Q: The target is a phage associated protein from Lactobacillaceae.

Target sequence: MAVQLANWLRVENYFEREGDLNIDPLTQMKVIKLLYIAYGRFLAATGNKLFSSTIVHFQYGPLITEVHDKFNGKSVLDIDKPDKEAMDDYNLVSQDGEIADLLSKVNEDYINYNAARLSKQTHQPGSPWDLTPDRQVIKDQLIFDTFKRGIEE

Starting binder sequence: EPPRLNVDALEQRYVRLLRRRIRDDPAFAARLAGKDDAWLREQARRKMAEIDRDGDGLLTLAEYQEGMRRR

In silico complex, binder last:
């Protein structure tokens, strides 16, 4: 589910930072936005949901409720030392090479974006977030239509 | 007990790192001209087999990090 994908990104971030000290720490807000982008790409490419967790309009952009609830009170999600839960989730998600490649590509494409830049991107006029009333679920049809056109907002 | 990673997952990651280097380093890409995905996967398998000395398909984080630093 979405938390397992979030943990995949946390472990991958740990490996990336080990090789390049200039990579910024991973925040909850950035994880959520990377997962939103991955969700949109997967939906546009396959017509299927990457995860079943709801994505809602939040003041700082699309919010994935399951991930927010899991990491409640933690703004920084980077791992000083991956724990068993995160490594088990990395193993599980990696069993699907297509999903691992998707997450890896999204991570690489946005490696230098901070959460504020991604928030601005998802706040663009006409984005799925913009077209969704406050605290309501952002509908898959809006996400699909946007990402199918190559617009990652 | 320290948590462990599947060698299969780490092989996938190694292939991704090779593809990234081929994309980003033209000299490296030129040296690998004519090598296909199967060759890349075999390099990853050999690297992980070198690290996974007892062959159980699992590596602690420390074993993985140490093995990767030897190159």
């Amino acid at each position: 589910m979405a938390v397992q994908l979030a943990n995949w990104l946390r472990v991958e971030n740990y490996f990336e930072r080990e090789g390049d000290l200039n990579i910024d720490p991973l925040t909850q807000m950035k994880v959520i936005k990377l997962l939103y982008i991955a969700y949109g790409r997967f939906l546009a490419a396959t017509g299927n949901k990457l995860f079943s967790s709801t994505i809602v309009h939040f003041q700082y952009g699309p919010l994935i409720t399951e991930v927010h609830d899991k990491f409640n009170g933690k703004s920084v999600l980077d791992i000083d030392k991956p724990d068993k839960e995160a490594m088990d989730d990395y193993n599980l998600v990696s069993q699907d090479g297509e999903i691992a490649d998707l997450l890896s590509k999204v991570n690489e494409d946005y490696i230098n974006y901070n959460a504020a830049r991604l928030s601005k991107q998802t706040h663009q006029p006409g984005s799925p977030w913009d077209l969704t009333p406050d605290r309501q679920v952002i509908k898959d049809q809006l996400i699909f239509d946007t990402f199918k056109r190559g617009i990652e907002e | 007990e320290p948590p462990r990673l599947n060698v299969d997952a780490l092989e996938q990651r190694y292939v991704r790192l090779l593809r990234r280097r081929i994309r980003d380093d033209p000299a490296f890409a030129a040296r690998l001209a004519g090598k296909d995905d199967a060759w890349l996967r075999e390099q990853a398998r050999r690297k992980m087999a070198e690290i996974d000395r007892d062959g159980d398909g699992l590596l602690t984080l420390a074993e993985y990090q140490e093995g990767m630093r030897r190159r």

A: All structures and binding effects here are computational predictions, not experimental measurements.

Q: A mutant of the binder has R to K at position 4, N to P at 6, D to E at 24 and L to A at 61. Binder R4 and N6, in the opening loop, make backbone hydrogen bonds to target N91. L61, in helix 4, lies against target Y14, F15 and P82, while D24 has no steady contact. Does the mutant attach better?

A: No, it is predicted to attach about as before, so the starting design remains the template, the best so far. Both hydrogen bonds go, as expected at position 6, where proline has no backbone NH. A61 touches only target P82, but binder L5 and L10 gain contacts, which may compensate.

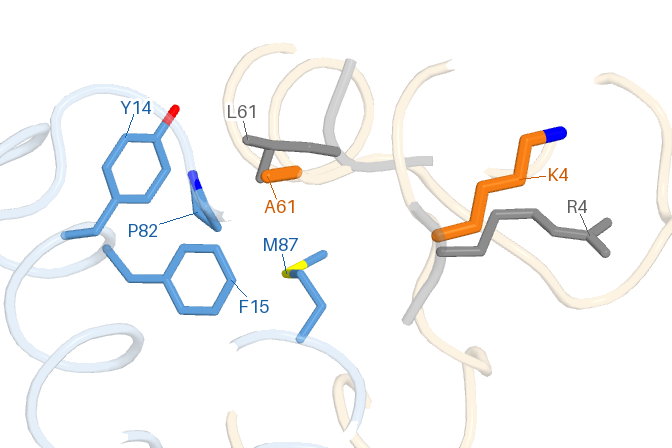
L to A at 61 and R to K at 4 near target Y14, F15, P82 and M87, with old side chains gray, new ones orange and target residues blue. These views use one predicted model apiece and draw its polar contacts as dashes; the text goes by what most predictions agree on, which may be fewer bonds.

Q: Take P to Q at position 3, Q to T at 12, R to H at 20 and Y to L at 64. P3 rests on target K84 and M87, and Y64 on F15. In helix 1, Q12 hydrogen-bonds to the backbone of target S94, and R20 forms salt bridges with E16 and E108. Has binding improved?

A: No, predicted binding has declined sharply, with no reliable placement on the target. Several separate holds change together, so none can be singled out.

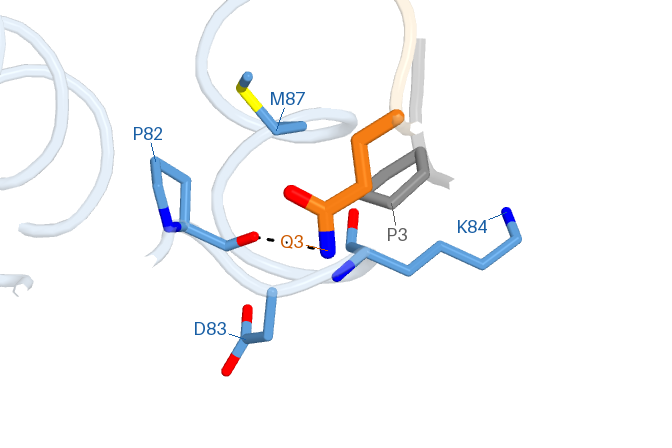
P to Q at 3, beside target P82, D83, K84 and M87.

Q: What would you expect from R to I at position 4, N to H at 6, R to A at 20 and L to A at 61? The old residues meet the target at N91, the E16 and E108 pair, and the patch around F15.

A: Probably weaker binding. I4 and H6 keep the backbone bonds to target N91, and A61 touches P82. A20 only grazes target E108, so losing arginine's salt bridges is a plausible cause.

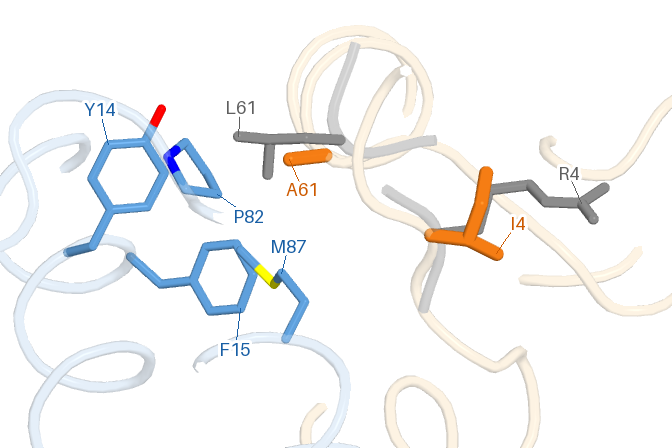
L to A at 61 and R to I at 4, with target Y14, F15, P82 and M87.

Q: Does the binder attach better with P to Q at position 3, by target K84 and M87, and L to M at 61, by Y14, F15 and P82?

A: No, it is predicted to attach less well. Q3 keeps proline's partners, while M61 loses target P82. Both new side chains are more flexible and may cost more to hold still.

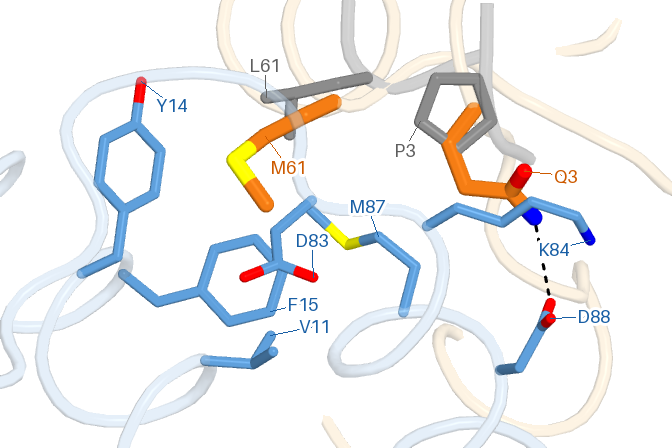
L to M at 61 and P to Q at 3, near target Y14, F15, K84 and M87.

Q: Does L to A at position 61 alone, shortening the side chain against target Y14, F15 and P82, improve binding?

A: Yes, predicted binding improves, and this becomes the template. A61 still touches target F15 and P82, while binder L5 gains Y90, Q12 packs against S94 and Q65 against Y14. A small side chain may let the binder settle closer. The other changes in the earlier A61 mutants presumably masked this benefit.

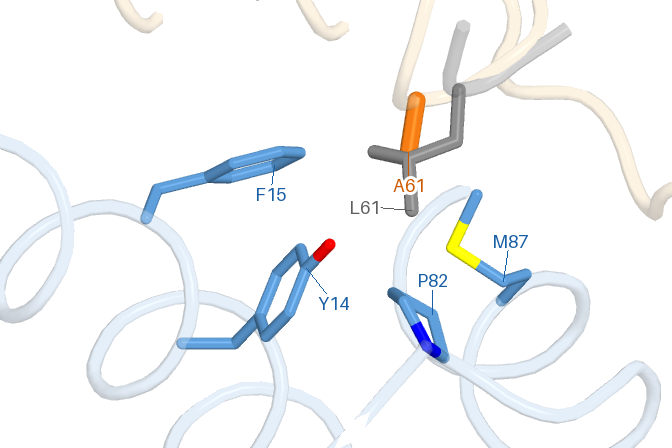
L to A at 61, facing target Y14, F15, P82 and M87.

Q: What might N to P at position 6, A to S at 29, A to L at 61 and Y to L at 64 do? N6 bonds to target N91, A61 touches F15 and P82, Y64 touches F15, and A29 has no steady partner.

A: Probably weaken binding greatly, and no convincing complex emerges. This undoes the helpful alanine and removes the aromatic ring at 64, as another sharply weakened mutant did, though the effects cannot be separated.

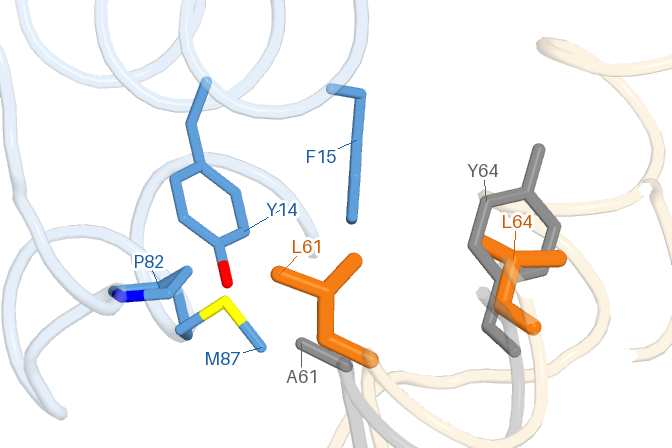
A to L at 61 and Y to L at 64, overlaid on the template's pose near target Y14, F15, P82 and M87.

Q: Consider R to Y at position 4, L to W at 5, Q to Y at 12 and A to V at 61. R4 bonds to target N91 and Q12 to S94. L5 nestles among target F15, M87 and Y90, and A61 meets F15 and P82. Is attachment better?

A: No, it is predicted to be far poorer, and the binder's position is uncertain. The added bulk may crowd a close-fitting surface.

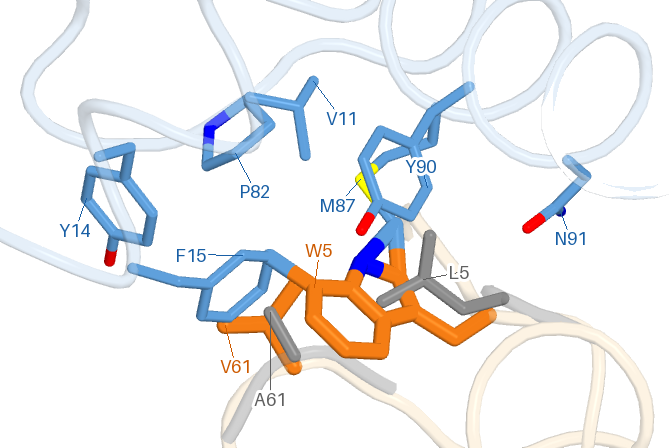
L to W at 5 and A to V at 61, among target F15, P82, M87 and Y90.

Q: Is binding improved by D to S at position 56 and Q to I at 65? D56, in a loop, has no steady target contact. Q65 lies against target Y14, F15 and E18 and hydrogen-bonds to E18.

A: Yes, computed binding improves, and both changes enter the template. I65 keeps those neighbors without the hydrogen bond, and binder L10 gains target F15 as A61 loses it. Isoleucine may suit the aromatic rings, but S56, though it has no steady contact, could also contribute.

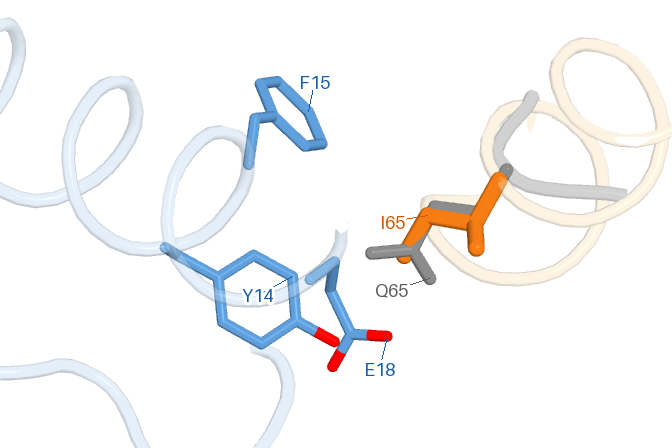
Q to I at 65, against target Y14, F15 and E18.

Q: What do you expect of P to H at position 3 and R to T at 16? P3 covers target P82, D83, K84 and M87, and R16 lies against W8 and S104.

A: Probably much weaker binding. H3 loses target P82, T16 merely brushes D101 and S104, and binder Q12 switches its hydrogen bond from S94 to D101. Binder D24 also nears the like-charged target E108. Threonine seems too short to replace arginine against the tryptophan ring.

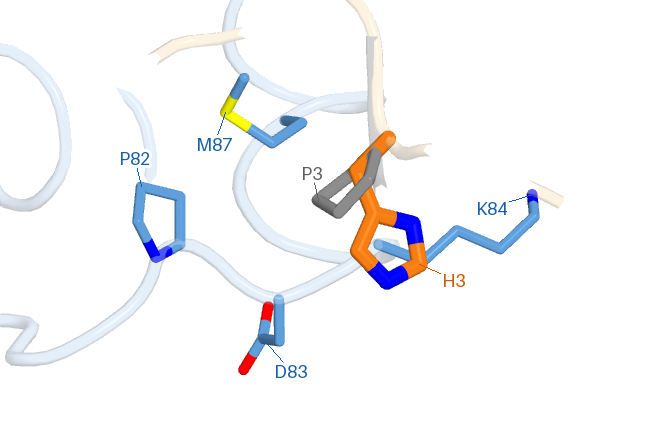
P to H at 3, alongside target P82, D83, K84 and M87.

Q: Does it attach better after L to Q at position 5, L to V at 10, R to W at 13 and R to G at 69? L5, L10 and R13 all touch target F15, and R13 and R69 form salt bridges with target E12 and E18, respectively.

A: No, far less well in the prediction, which finds no dependable binding position. Disturbing the nonpolar cover of target F15 while removing charge pairs may be too much at once.

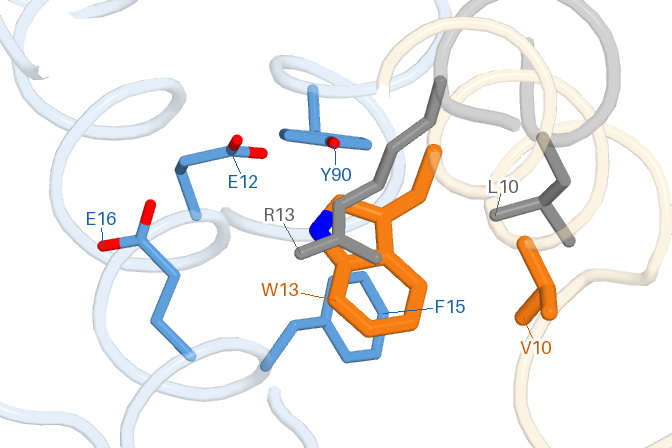
R to W at 13 and L to V at 10, near target E12, F15, E16 and Y90.

Q: Now take R to K at position 4, N to K at 6, R to Q at 13 and W to Y at 39. R4 and N6 bond to target N91, R13 touches F15 and pairs with E12, and W39 has no steady target contact. Has binding improved?

A: Yes, modelled binding has improved, and all these changes join the template. The lysines keep the backbone bonds. Q13 still touches target E12 and F15, so its salt bridge appears dispensable. Binder L17 and R20 gain packing against target E16, and R20 against I111 in place of E108. No single change can take the credit.

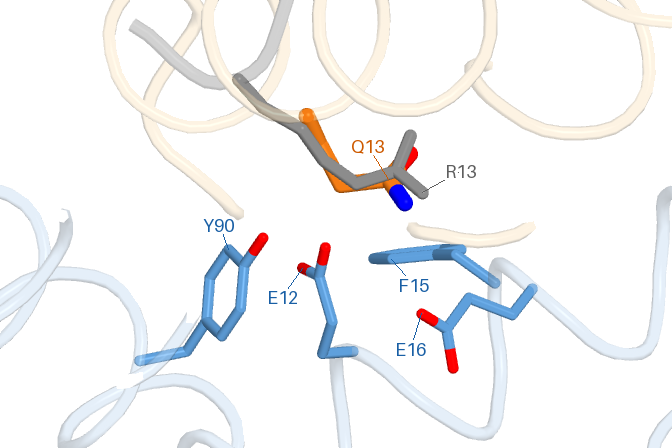
R to Q at 13, with target E12, F15, E16 and Y90.

Q: What would D to A at position 8 do? Binder D8 sits in helix 1 without a steady target contact.

A: Probably nothing to binding, so the template keeps D8. Alanine finds no partner either, which likely explains the indifference.

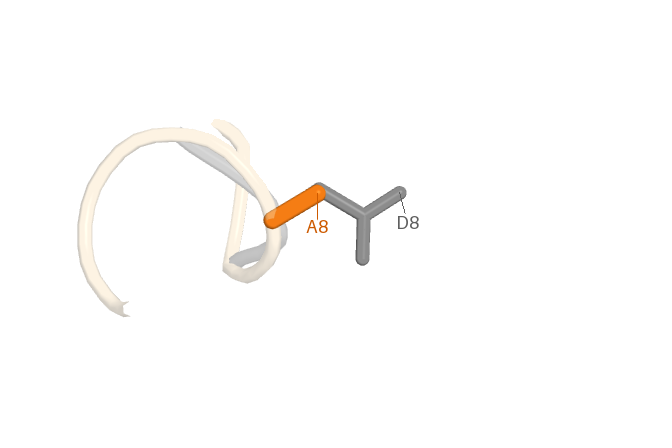
D to A at 8, with no target residue close enough to draw.

Q: Does the binder attach better with L to F at position 5, A to W at 9, Y to F at 64 and I to R at 65? L5 and A9 touch target Y90, and L5, Y64 and I65 all meet F15.

A: No, it is predicted to attach far less well, and no trustworthy arrangement appears. Large rings at 5 and 9 may not fit, and arginine brings charge into an aromatic patch.

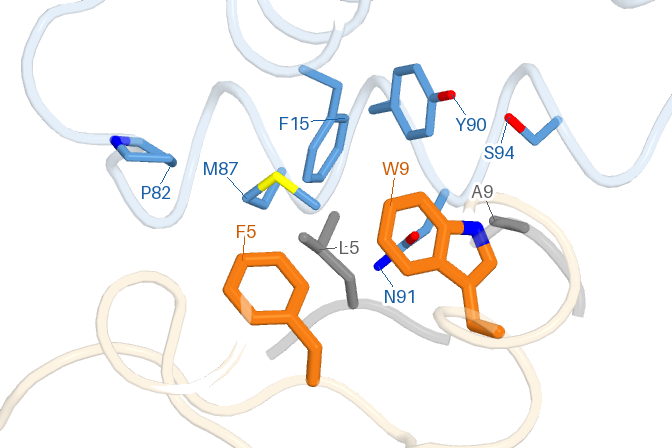
L to F at 5 and A to W at 9, near target F15, M87, Y90 and N91.

Q: Do R to H at position 16 and I to T at 65 improve binding? R16 now lies against target W8 and S104, pairs with E12 and hydrogen-bonds to Y90. I65 touches target Y14, F15 and E18.

A: No, predicted binding falls steeply, leaving the placement unclear. Histidine lacks arginine's reach and dependable charge, and threonine offers less nonpolar surface, so either could be responsible.

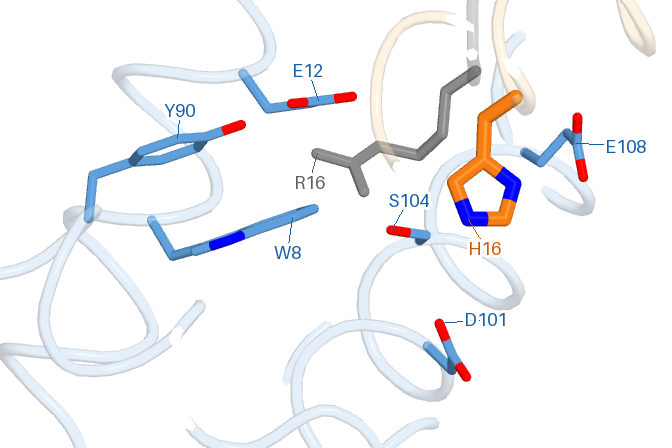
R to H at 16, surrounded by target W8, E12, Y90 and S104.

Q: What effect would you expect from A to I at position 9, against target Y90, and I to K at 65, against Y14, F15 and E18?

A: Probably a large loss of binding. I9 adds target N91 and S94, while binder K6 stops packing on N91. K65 gains a salt bridge to target E18 but leaves F15. The new contacts apparently cannot offset crowding at 9 or lost nonpolar packing at 65.

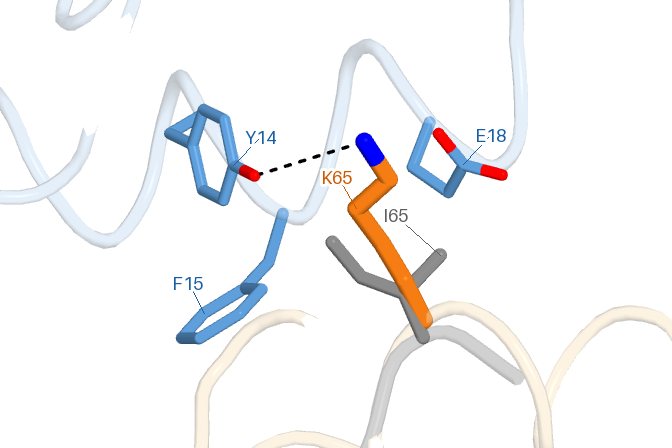
I to K at 65, next to target Y14, F15 and E18.

Q: Is attachment better with only L to F at position 5, where leucine sits among target F15, M87 and Y90?

A: No, it is predicted to be weaker. F5 keeps those partners and adds target V11 and P82, but binder A61 loses a contact with F15, which it again touches in this template. The ring may overfill the space and displace its neighbor.

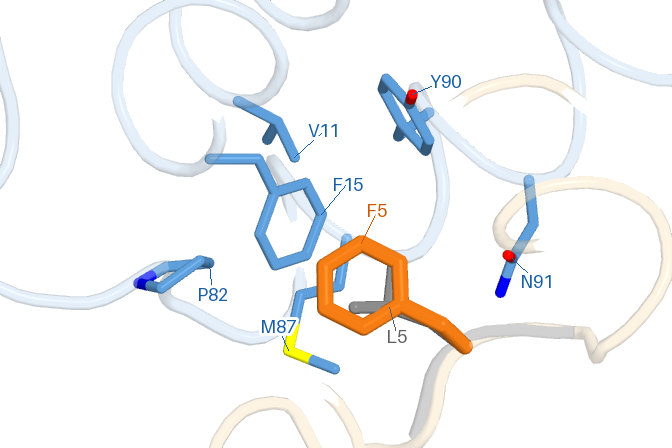
L to F at 5, among target V11, F15, P82, M87 and Y90.

Q: Does binding improve with R to Y at position 20 and A to W at 61? R20 pairs with target E16 and E108 and touches I111, while A61 touches F15.

A: No, computed binding declines greatly. Y20 hydrogen-bonds to target E16 and touches L21 and E108, but the salt bridges are gone. W61 leaves target F15 for Y14, I79, P82 and M87. This fits a need for positive charge at 20 and little bulk at 61.

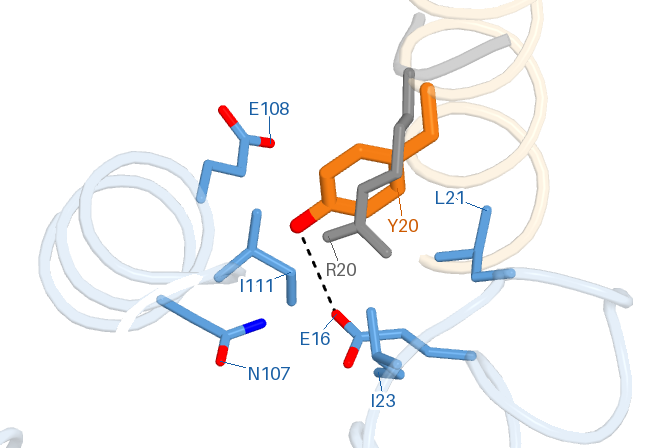
R to Y at 20, near target E16, L21, E108 and I111.

Q: What would Q to L at position 13 and I to Q at 65 do? Q13 touches target E12 and F15, and I65 touches Y14, F15 and E18.

A: Probably nothing much to binding, so the template stands. L13 keeps only target F15, while Q65 trades F15 for hydrogen bonds to Y14 and E18. Either both changes are mild or they cancel, so isoleucine is not clearly essential.

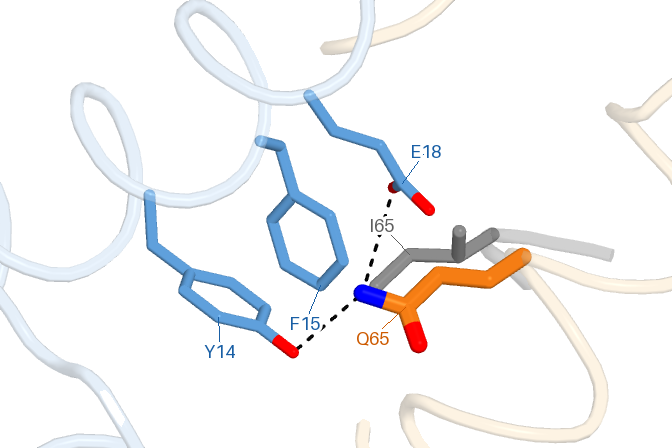
I to Q at 65, beside target Y14, F15 and E18.

Q: Does it attach better after K to R at position 4, K to S at 6, I to R at 22 and Y to L at 64? The lysines bond through their backbones to target N91, Y64 rests on F15, and I22 has no steady target contact.

A: No, predicted attachment is far worse, with no credible pose. Every mutant with leucine at 64 fares this way, which suggests the tyrosine matters, although it is never changed alone.

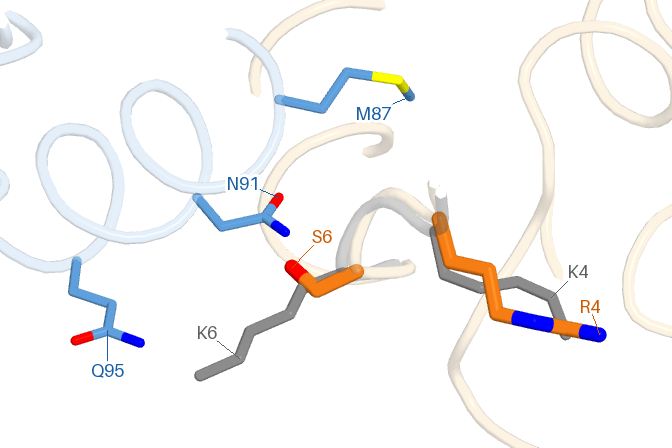
K to S at 6 and K to R at 4, near target M87, N91 and Q95.

Q: Which design is best overall?

A: The current template, predicted to bind far better than the start, with a confidently modelled interface. It carries R to K at 4, N to K at 6, R to Q at 13, W to Y at 39, D to S at 56, L to A at 61 and Q to I at 65.

Its sequence: EPPKLKVDALEQQYVRLLRRRIRDDPAFAARLAGKDDAYLREQARRKMAEIDRDGSGLLTAAEYIEGMRRR

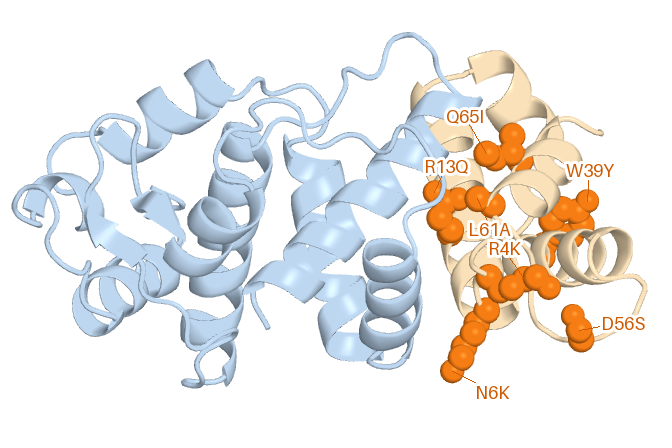
The final complex, target pale blue and binder pale orange, with side chains that differ from the start as orange spheres.

Q: What does this target want from a binder?

A: The predictions favor close, largely nonpolar packing around target F15, from binder L5, L10, A61, Y64 and I65, with glutamine a possible alternative at 65. They favor P3 against target M87, a small residue at 9 against Y90, and Q12 bonding to S94. Positions 4 and 6 hold target N91 through their backbones, so their side chains can vary.

Long, positive side chains are favored at binder 16, by target W8 and E12, and at 20, between E16 and E108. Binder R23 and R69 add salt bridges to target E108 and E18, while position 13 needs no charge.

The clearest predicted lessons, from single changes, are to avoid leucine's bulk at 61 and phenylalanine's at 5. Combined changes also argue against enlarging 9, replacing P3, R16, R20 or Y64, and putting positive charge at 65, even where new contacts appear.